Mutating a minibinder against a MaoC family dehydratase

Our target was a MaoC family dehydratase from Alphaproteobacteria.

Target sequence: MSGRYIEDYTVGEVIVAPSISFDEDYIIGFAQEYDPQGIHIDRDYAENGPFSGLIASGFQTVAASFASFLRMGYFVETSLAGPGMDEIRWVKPVRPGDSLTPHITVAEARVSKSKPDRGILHLAWDVRNQDGETVLTMSSMTMIKARNG

Starting binder sequence: SMIEMMELVVEMMEGKVAEFRAQLDSGEPITDPKVISYIRLWKQMAERRLASLREEVKTASPEERPYIEREIELTEELLEIVNALLERAANQ

Predicted structure:
């Protein structure tokens, strides 16, 4: 089943992606491969560091949040270009036992006048922990197929 | 292409500025908390984006620079409009 075309998004809509559990093995495993700093992989080092304990890599929070959204199927066969994530801010540390839930607002969805077979989807990400606190914000712009283009 | 994406982003911003300006020019009161939250969201995003664009333009290639400069202009205009909308919401 294909995902949404640009016309299928409603501006102001909030998409809540499935929560992601950040257990200790997940945190260490990701960081050993992609961000092998003591604060992410070494409990004793992290405990004596600036965060007073092990924390997840910021890159892991971005990757996990994006993957959770993608698994909902919105971009299946309709995403044309993978832009980037912009204005990434790691607002609070993410610790073993935390659960993150992406809240994604459709800030804009606009069919191009000059290229009517596509449009721009602007998503504002507010990723919250189990206590409802924002831990990550970011913005993304994706070129998406138009249904009638 | 990167230029195609920049062009589409500028086009999107042109549309968004026009929509917020029409809202401002309408004179209509803004009472719905969801509408106010959406305008605040755009203010926050625009402030962050403007800061990023101002850094990017310093090292922009000749073919990228016009698009970045145009997006800066539109983002600055959008901020003026959304600030005025939020002032209206606060003063009613």
């Amino acid at each position: 089943m294909s995902g949404r075309y640009i016309e299928d998004y409603t501006v102001g809509e909030v998409i809540v992606a499935p929560s992601i559990s950040f257990d200790e093995d997940y945190i260490i495993g990701f960081a050993q491969e992609y961000d092998p700093q003591g604060i992410h992989i070494d409990r004793d080092y992290a405990e004596n560091g600036p965060f007073s304990g092990l924390i997840a890599s910021g890159f892991q929070t971005v990757a996990a949040s994006f993957a959770s959204f993608l698994r909902m199927g919105y971009f299946v066969e309709t995403s044309l270009a993978g832009p980037g994530m912009d204005e990434i801010r790691w607002v609070k540390p993410v610790r073993p036992g935390d659960s993150l839930t992406p809240h994604i607002t459709v800030a804009e969805a606009r069919v191009s006048k000059s290229k009517p077979d596509r449009g721009i989807l602007h998503l504002a990400w507010d990723v919250r922990n189990q206590d409802g606190e924002t831990v990550l914000t970011m913005s993304s712009m994706t070129m998406i197929k138009a249904r009638n283009g | 292409s990167m230029i195609e994406m920049m062009e589409l982003v500028v086009e999107m911003m042109e549309g968004k500025v026009a929509e917020f300006r029409a809202q401002l020019d309408s004179g209509e009161p803004i009472t719905d908390p969801k509408v106010i939250s959406y305008i605040r969201l755009w203010k926050q995003m625009a402030e962050r984006r403007l800061a990023s664009l101002r850094e990017e333009v310093k090292t922009a290639s000749p073919e990228e620079r016009p698009y970045i400069e145009r997006e800066i202009e539109l983002t600055e205009e959008l901020l003026e409009i959304v600030n005025a909308l939020l002032e209206r919401a606060a003063n009613q």

Every structure and every effect on binding that follows was computed, not measured.

Mutant 1. If the binder's Glu19 was changed to Asp, the prediction went, it would bind more strongly than the starting design. Either side chain, on helix 1, formed a salt bridge with target Arg110 and lay near the like charge of target Glu108. With the shorter Asp, however, binder Met12 reached target Ile120, and the backbone of binder Gly15 hydrogen-bonded to Arg110, suggesting a snugger fit. Asp19 was carried forward.

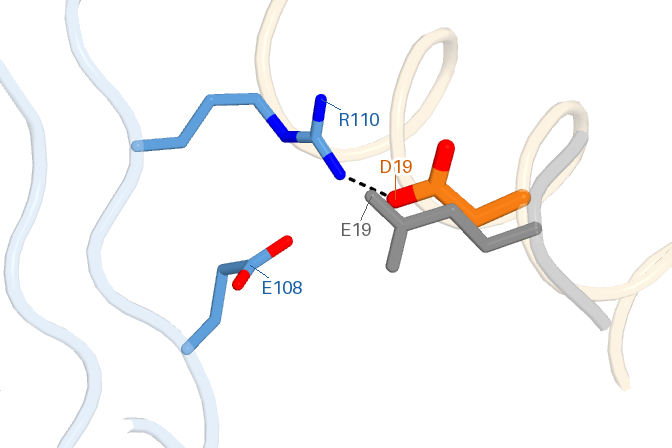
Glu19 to Asp, with the old side chain in gray, the new one in orange, and target Glu108 and Arg110 in blue. These views use one predicted model apiece and draw its polar contacts as dashes; the text follows the consensus of the predictions, so the two can differ.

Mutant 2. Next came Val9 to Ala with Lys16 to Ala, and predicted binding was far weaker than for the best design so far. On helix 1, Val9 had rested against target Met141, and Lys16 had formed a salt bridge with target Glu108. The mutant could not be placed reliably on the target, and the loss of hydrophobic bulk, positive charge or both may have been responsible.

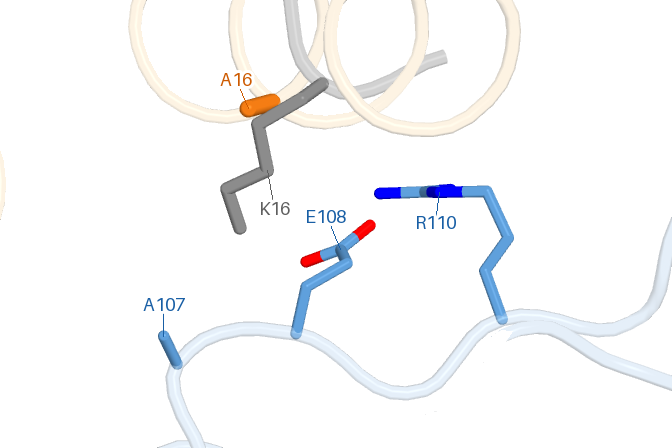
Lys16 to Ala, beside target Ala107, Glu108 and Arg110.

Mutant 3. With Glu11 to Asn and Leu41 to Phe introduced, predicted affinity fell sharply. Glu11 had hydrogen-bonded to the target loop of Ser112, Lys113 and Ser114, while Leu41, on helix 2, had lain against target Thr105 and Ala124. No dependable model of the complex emerged. Asn may have been too short or Phe too bulky, but we could not separate their effects.

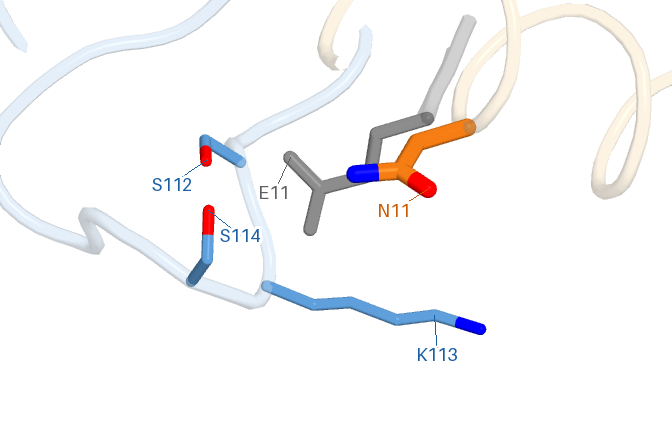
Glu11 to Asn, beside target Ser112, Lys113 and Ser114.

Mutant 4. Given Glu11 to Asp alone, binding was expected to be greatly diminished. Glu had engaged target Ser112 and Ser114 and the backbone of Lys113 and Ser114, whereas Asp hydrogen-bonded only to Ser114. Binder Arg49 also lost its salt bridge to target Glu87. Since the charge was unchanged, the loop seemed to need the reach of the longer side chain.

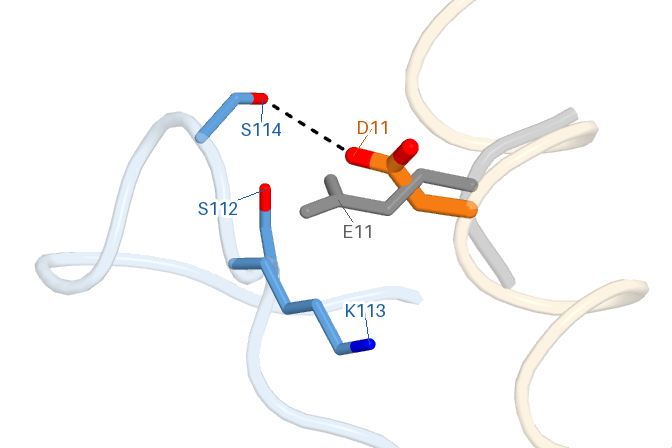
Glu11 to Asp, with target Ser112, Lys113 and Ser114.

Mutant 5. Tyr38 to Arg was predicted to be highly unfavorable for binding. From helix 2, Tyr had covered target Val11, Gly12 and Ala107 and hydrogen-bonded to the Ala107 backbone. Arg retained only the Gly12 contact, and binder Arg49 lost its salt bridges to target Asp86 and Glu87. A flexible, charged side chain was probably a poor substitute for a ring on this nonpolar patch.

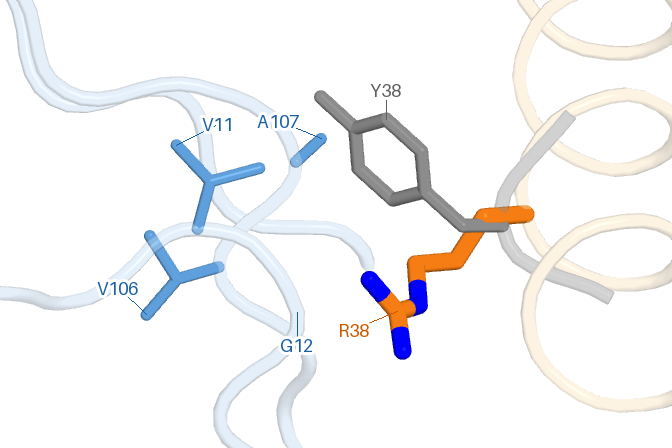
Tyr38 to Arg, with target Val11, Gly12, Val106 and Ala107.

Mutant 6. The computed effect of Met5 to Ile with Leu41 to Trp, judged against the best design so far, was a large reduction in binding. On helix 1, Ile5 kept Met's contact with target Pro83 but lost Ile120. Trp41 kept target Ala124 and exchanged Thr105 for Ala107 and His122. Elsewhere, binder Leu8 gained contact with target Ser112, while binder Glu11, Met12 and Tyr38 each lost some packing. Either mutation might have disturbed the fit.

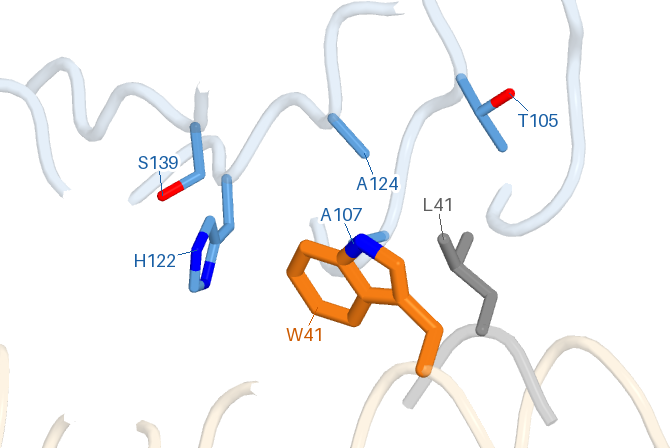
Leu41 to Trp, near target Thr105, Ala107, His122 and Ala124.

Mutant 7. If Lys16 was changed to Asp, the binder was expected to bind far less strongly. No trustworthy placement was found, so we had only the old contacts to reason from. Lys had paired with target Glu108, and an acid in its place would plausibly have turned that attraction into repulsion.

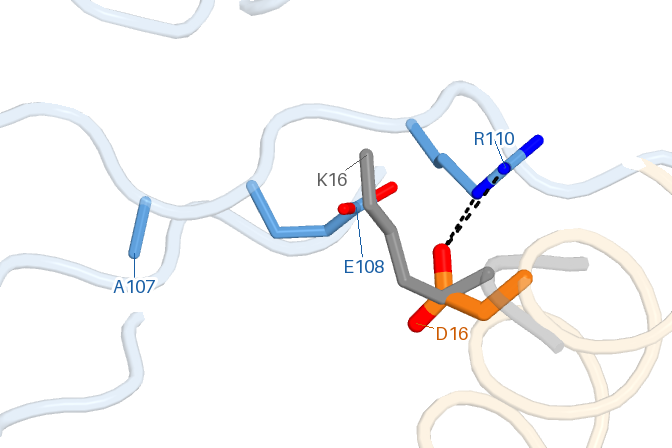
Lys16 to Asp, with target Ala107, Glu108 and Arg110.

Mutant 8. Here it was Met12 to Arg that was assessed, and its modelled binding was much weaker than that of the best design so far. From helix 1, Met had touched target Glu108, Arg110, Ile120 and Met141. Arg kept only Glu108 and Ile120, and binder Trp42 lost contact with target His122. This partly hydrophobic site, already next to an arginine, probably accommodated another positive charge poorly.

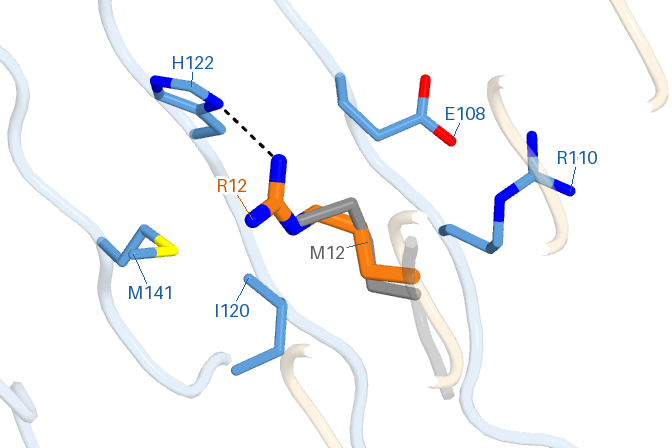
Met12 to Arg, among target Glu108, Arg110, Ile120, His122 and Met141.

Mutant 9. With Arg49 to Gln introduced, computed affinity fell. Arg49, on helix 2, had formed salt bridges with target Asp86 and Glu87, whereas Gln made no lasting contact with the target. A neutral amide apparently could not replace a long, positive side chain opposite this acidic loop.

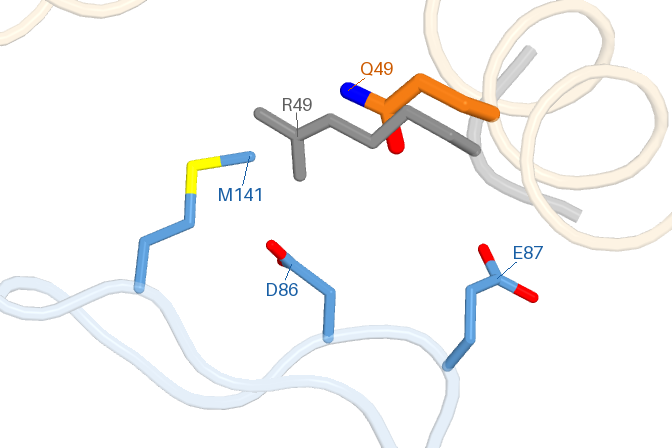
Arg49 to Gln, with target Asp86, Glu87 and Met141.

Mutant 10. Given Ala46 to Gly and Arg48 to Gln, expected binding was essentially unaltered. Both lay on helix 2. Neither Ala nor Gly at position 46 consistently touched the target, and Gln48 leaned against target Glu87 as Arg had, suggesting that this contact did not need a charge. The pair was not carried forward.

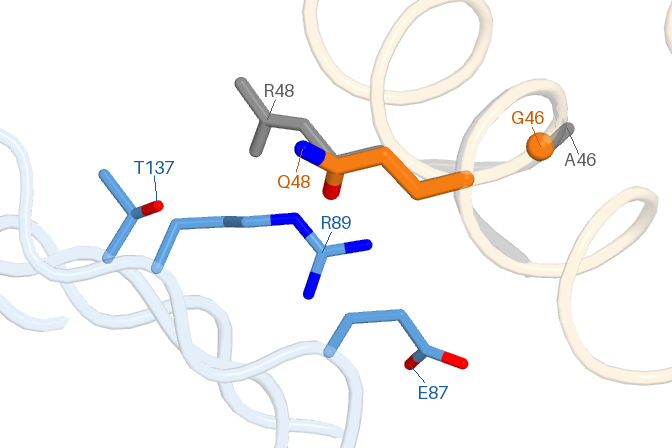
Arg48 to Gln and Ala46 to Gly, with target Glu87, Arg89 and Thr137.

Mutant 11. Leu8 to Arg was strongly unfavorable for predicted binding. On helix 1, Leu had nestled against target Arg118, Ile120 and Met143, and the mutant's position on the target was left uncertain. The likely problem was a positive charge brought onto a hydrophobic surface, right beside Arg118.

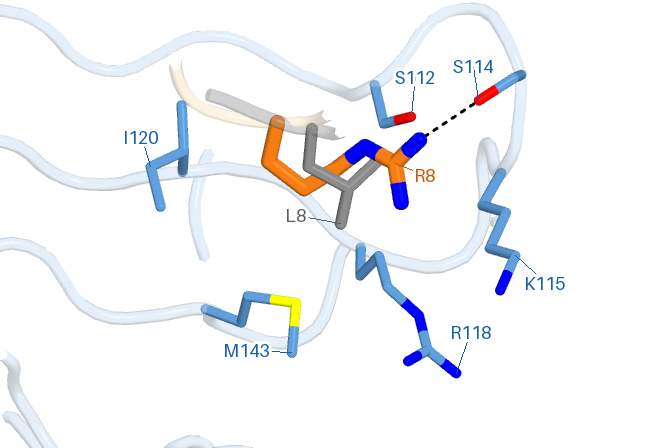
Leu8 to Arg, near target Lys115, Arg118, Ile120 and Met143.

Mutant 12. The predicted effect of Arg49 to Leu, compared with the best design so far, was a reduction in binding. The salt bridges to target Asp86 and Glu87 disappeared, Leu found no stable partner, and binder Trp42 lost contact with target His122. Polar and nonpolar replacements had now both fared worse, pointing to the value of Arg's charge and reach.

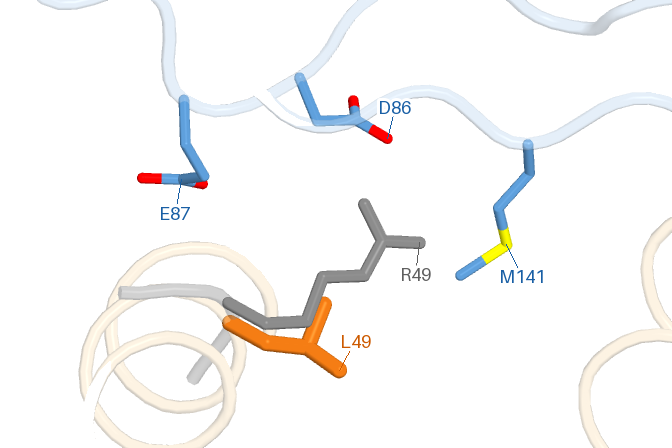
Arg49 to Leu, with target Asp86, Glu87 and Met141.

Mutant 13. If Glu4 was changed to Gln, the binder was predicted to hold the target less strongly. Near the start of helix 1, both side chains only grazed target Lys115, so the local contacts did not explain the result. Binder Arg49 did lose its salt bridge to target Asp86, and removing the acid may also have weakened longer-range attraction to Lys115.

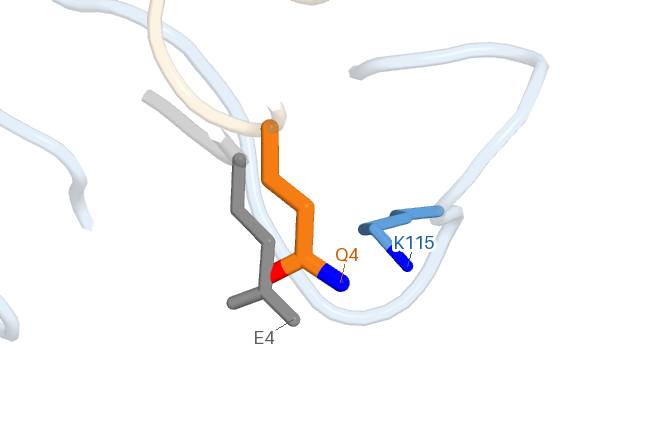
Glu4 to Gln, beside target Lys115.

Mutant 14. For Ser52 to Pro, modelled binding was weaker than for the best design so far. Ser had sat against target Glu87 and hydrogen-bonded to it, while Pro merely brushed it. Pro lacks a hydroxyl and tends to distort helices, so the lost bond, strain in helix 2 or both could have mattered.

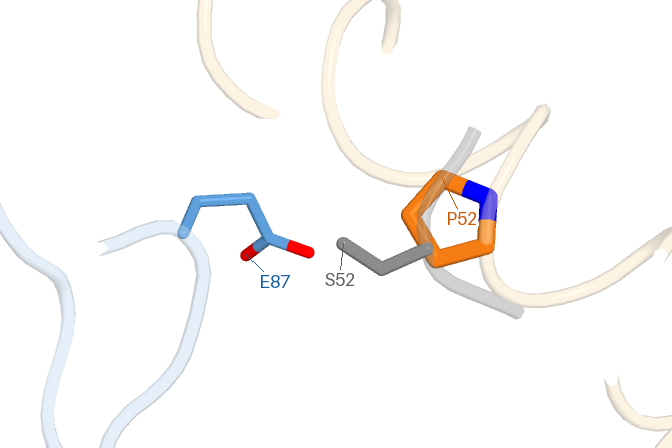
Ser52 to Pro, beside target Glu87.

Mutant 15. With Met5 to Phe and Arg48 to Gln introduced, predicted affinity rose. Phe kept Met's contacts with target Pro83 and Ile120 and added Met141 and Met143, although binder Met12 gave up Met141. Gln48 still touched target Glu87. Fuller coverage of the hydrophobic patch by the ring was a plausible explanation, but neither mutation was tested alone. Both were carried forward, joining Asp19.

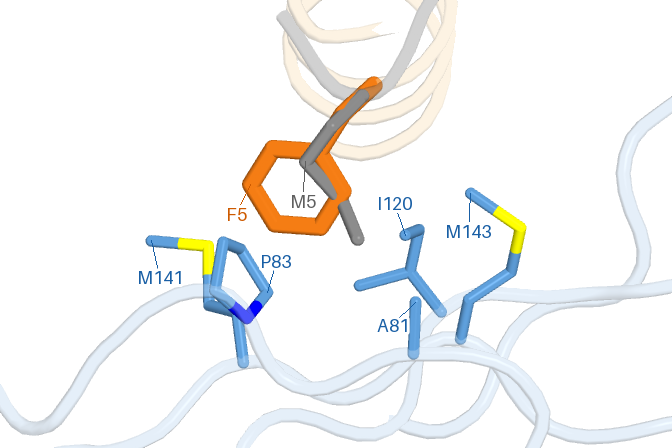
Met5 to Phe, among target Ala81, Pro83, Ile120, Met141 and Met143.

Mutant 16. Given Tyr38 to Phe, binding was expected to improve on the best design so far. The ring stayed against target Val11, Gly12 and Ala107 and gained Thr105. Tyr's hydrogen bond to the Ala107 backbone was lost, but binder Lys16 now bonded to that backbone. Taken with the Arg mutant, this suggested that the ring mattered more than its hydroxyl. Phe38 was kept.

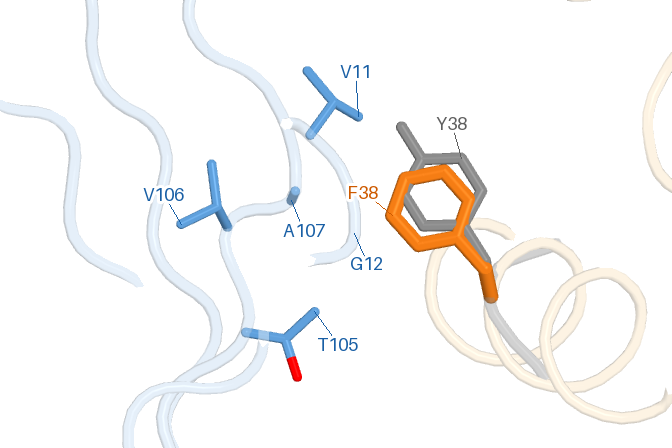
Tyr38 to Phe, with target Val11, Gly12, Thr105, Val106 and Ala107.

The best design overall thus combined Met5 to Phe, Glu19 to Asp, Tyr38 to Phe and Arg48 to Gln. It was predicted to bind far better than the starting design, and its interface was modelled with confidence.

Final binder sequence: SMIEFMELVVEMMEGKVADFRAQLDSGEPITDPKVISFIRLWKQMAEQRLASLREEVKTASPEERPYIEREIELTEELLEIVNALLERAANQ

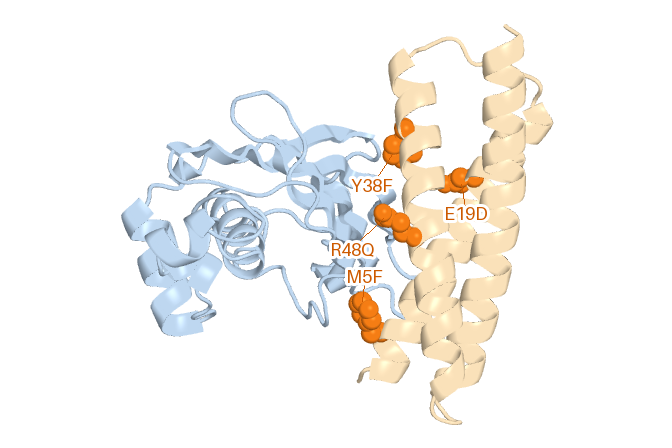
The whole final complex, with the target in pale blue, the binder in pale orange, and side chains that differ from the start as orange spheres.

So what did this target want from a binder? The predictions favored hydrophobic side chains on both contacting helices. On helix 1, Phe5, Leu8, Val9 and Met12 together covered target Pro83, Ile120, Met141 and Met143. On helix 2, a nonpolar ring at position 38 suited target Val11, Gly12 and Ala107. Leu41, Trp42 and Met45 covered the neighboring strand surface, although the last two were never varied.

Around these, the predictions favored polar side chains of matching charge and length: Glu11 for the target's Ser112 to Ser114 loop, Lys16 beside target Glu108, the short Asp19 for target Arg110, Glu4 near target Lys115 and Arg118, and Arg49 and Ser52 for target Glu87. Binder positions 46 and 48 appeared tolerant. On the binder, the predictions argued against putting Arg at positions 8, 12 or 38, shortening Glu11, reversing the charge of Lys16, neutralizing Glu4 or Arg49, and placing Pro at position 52.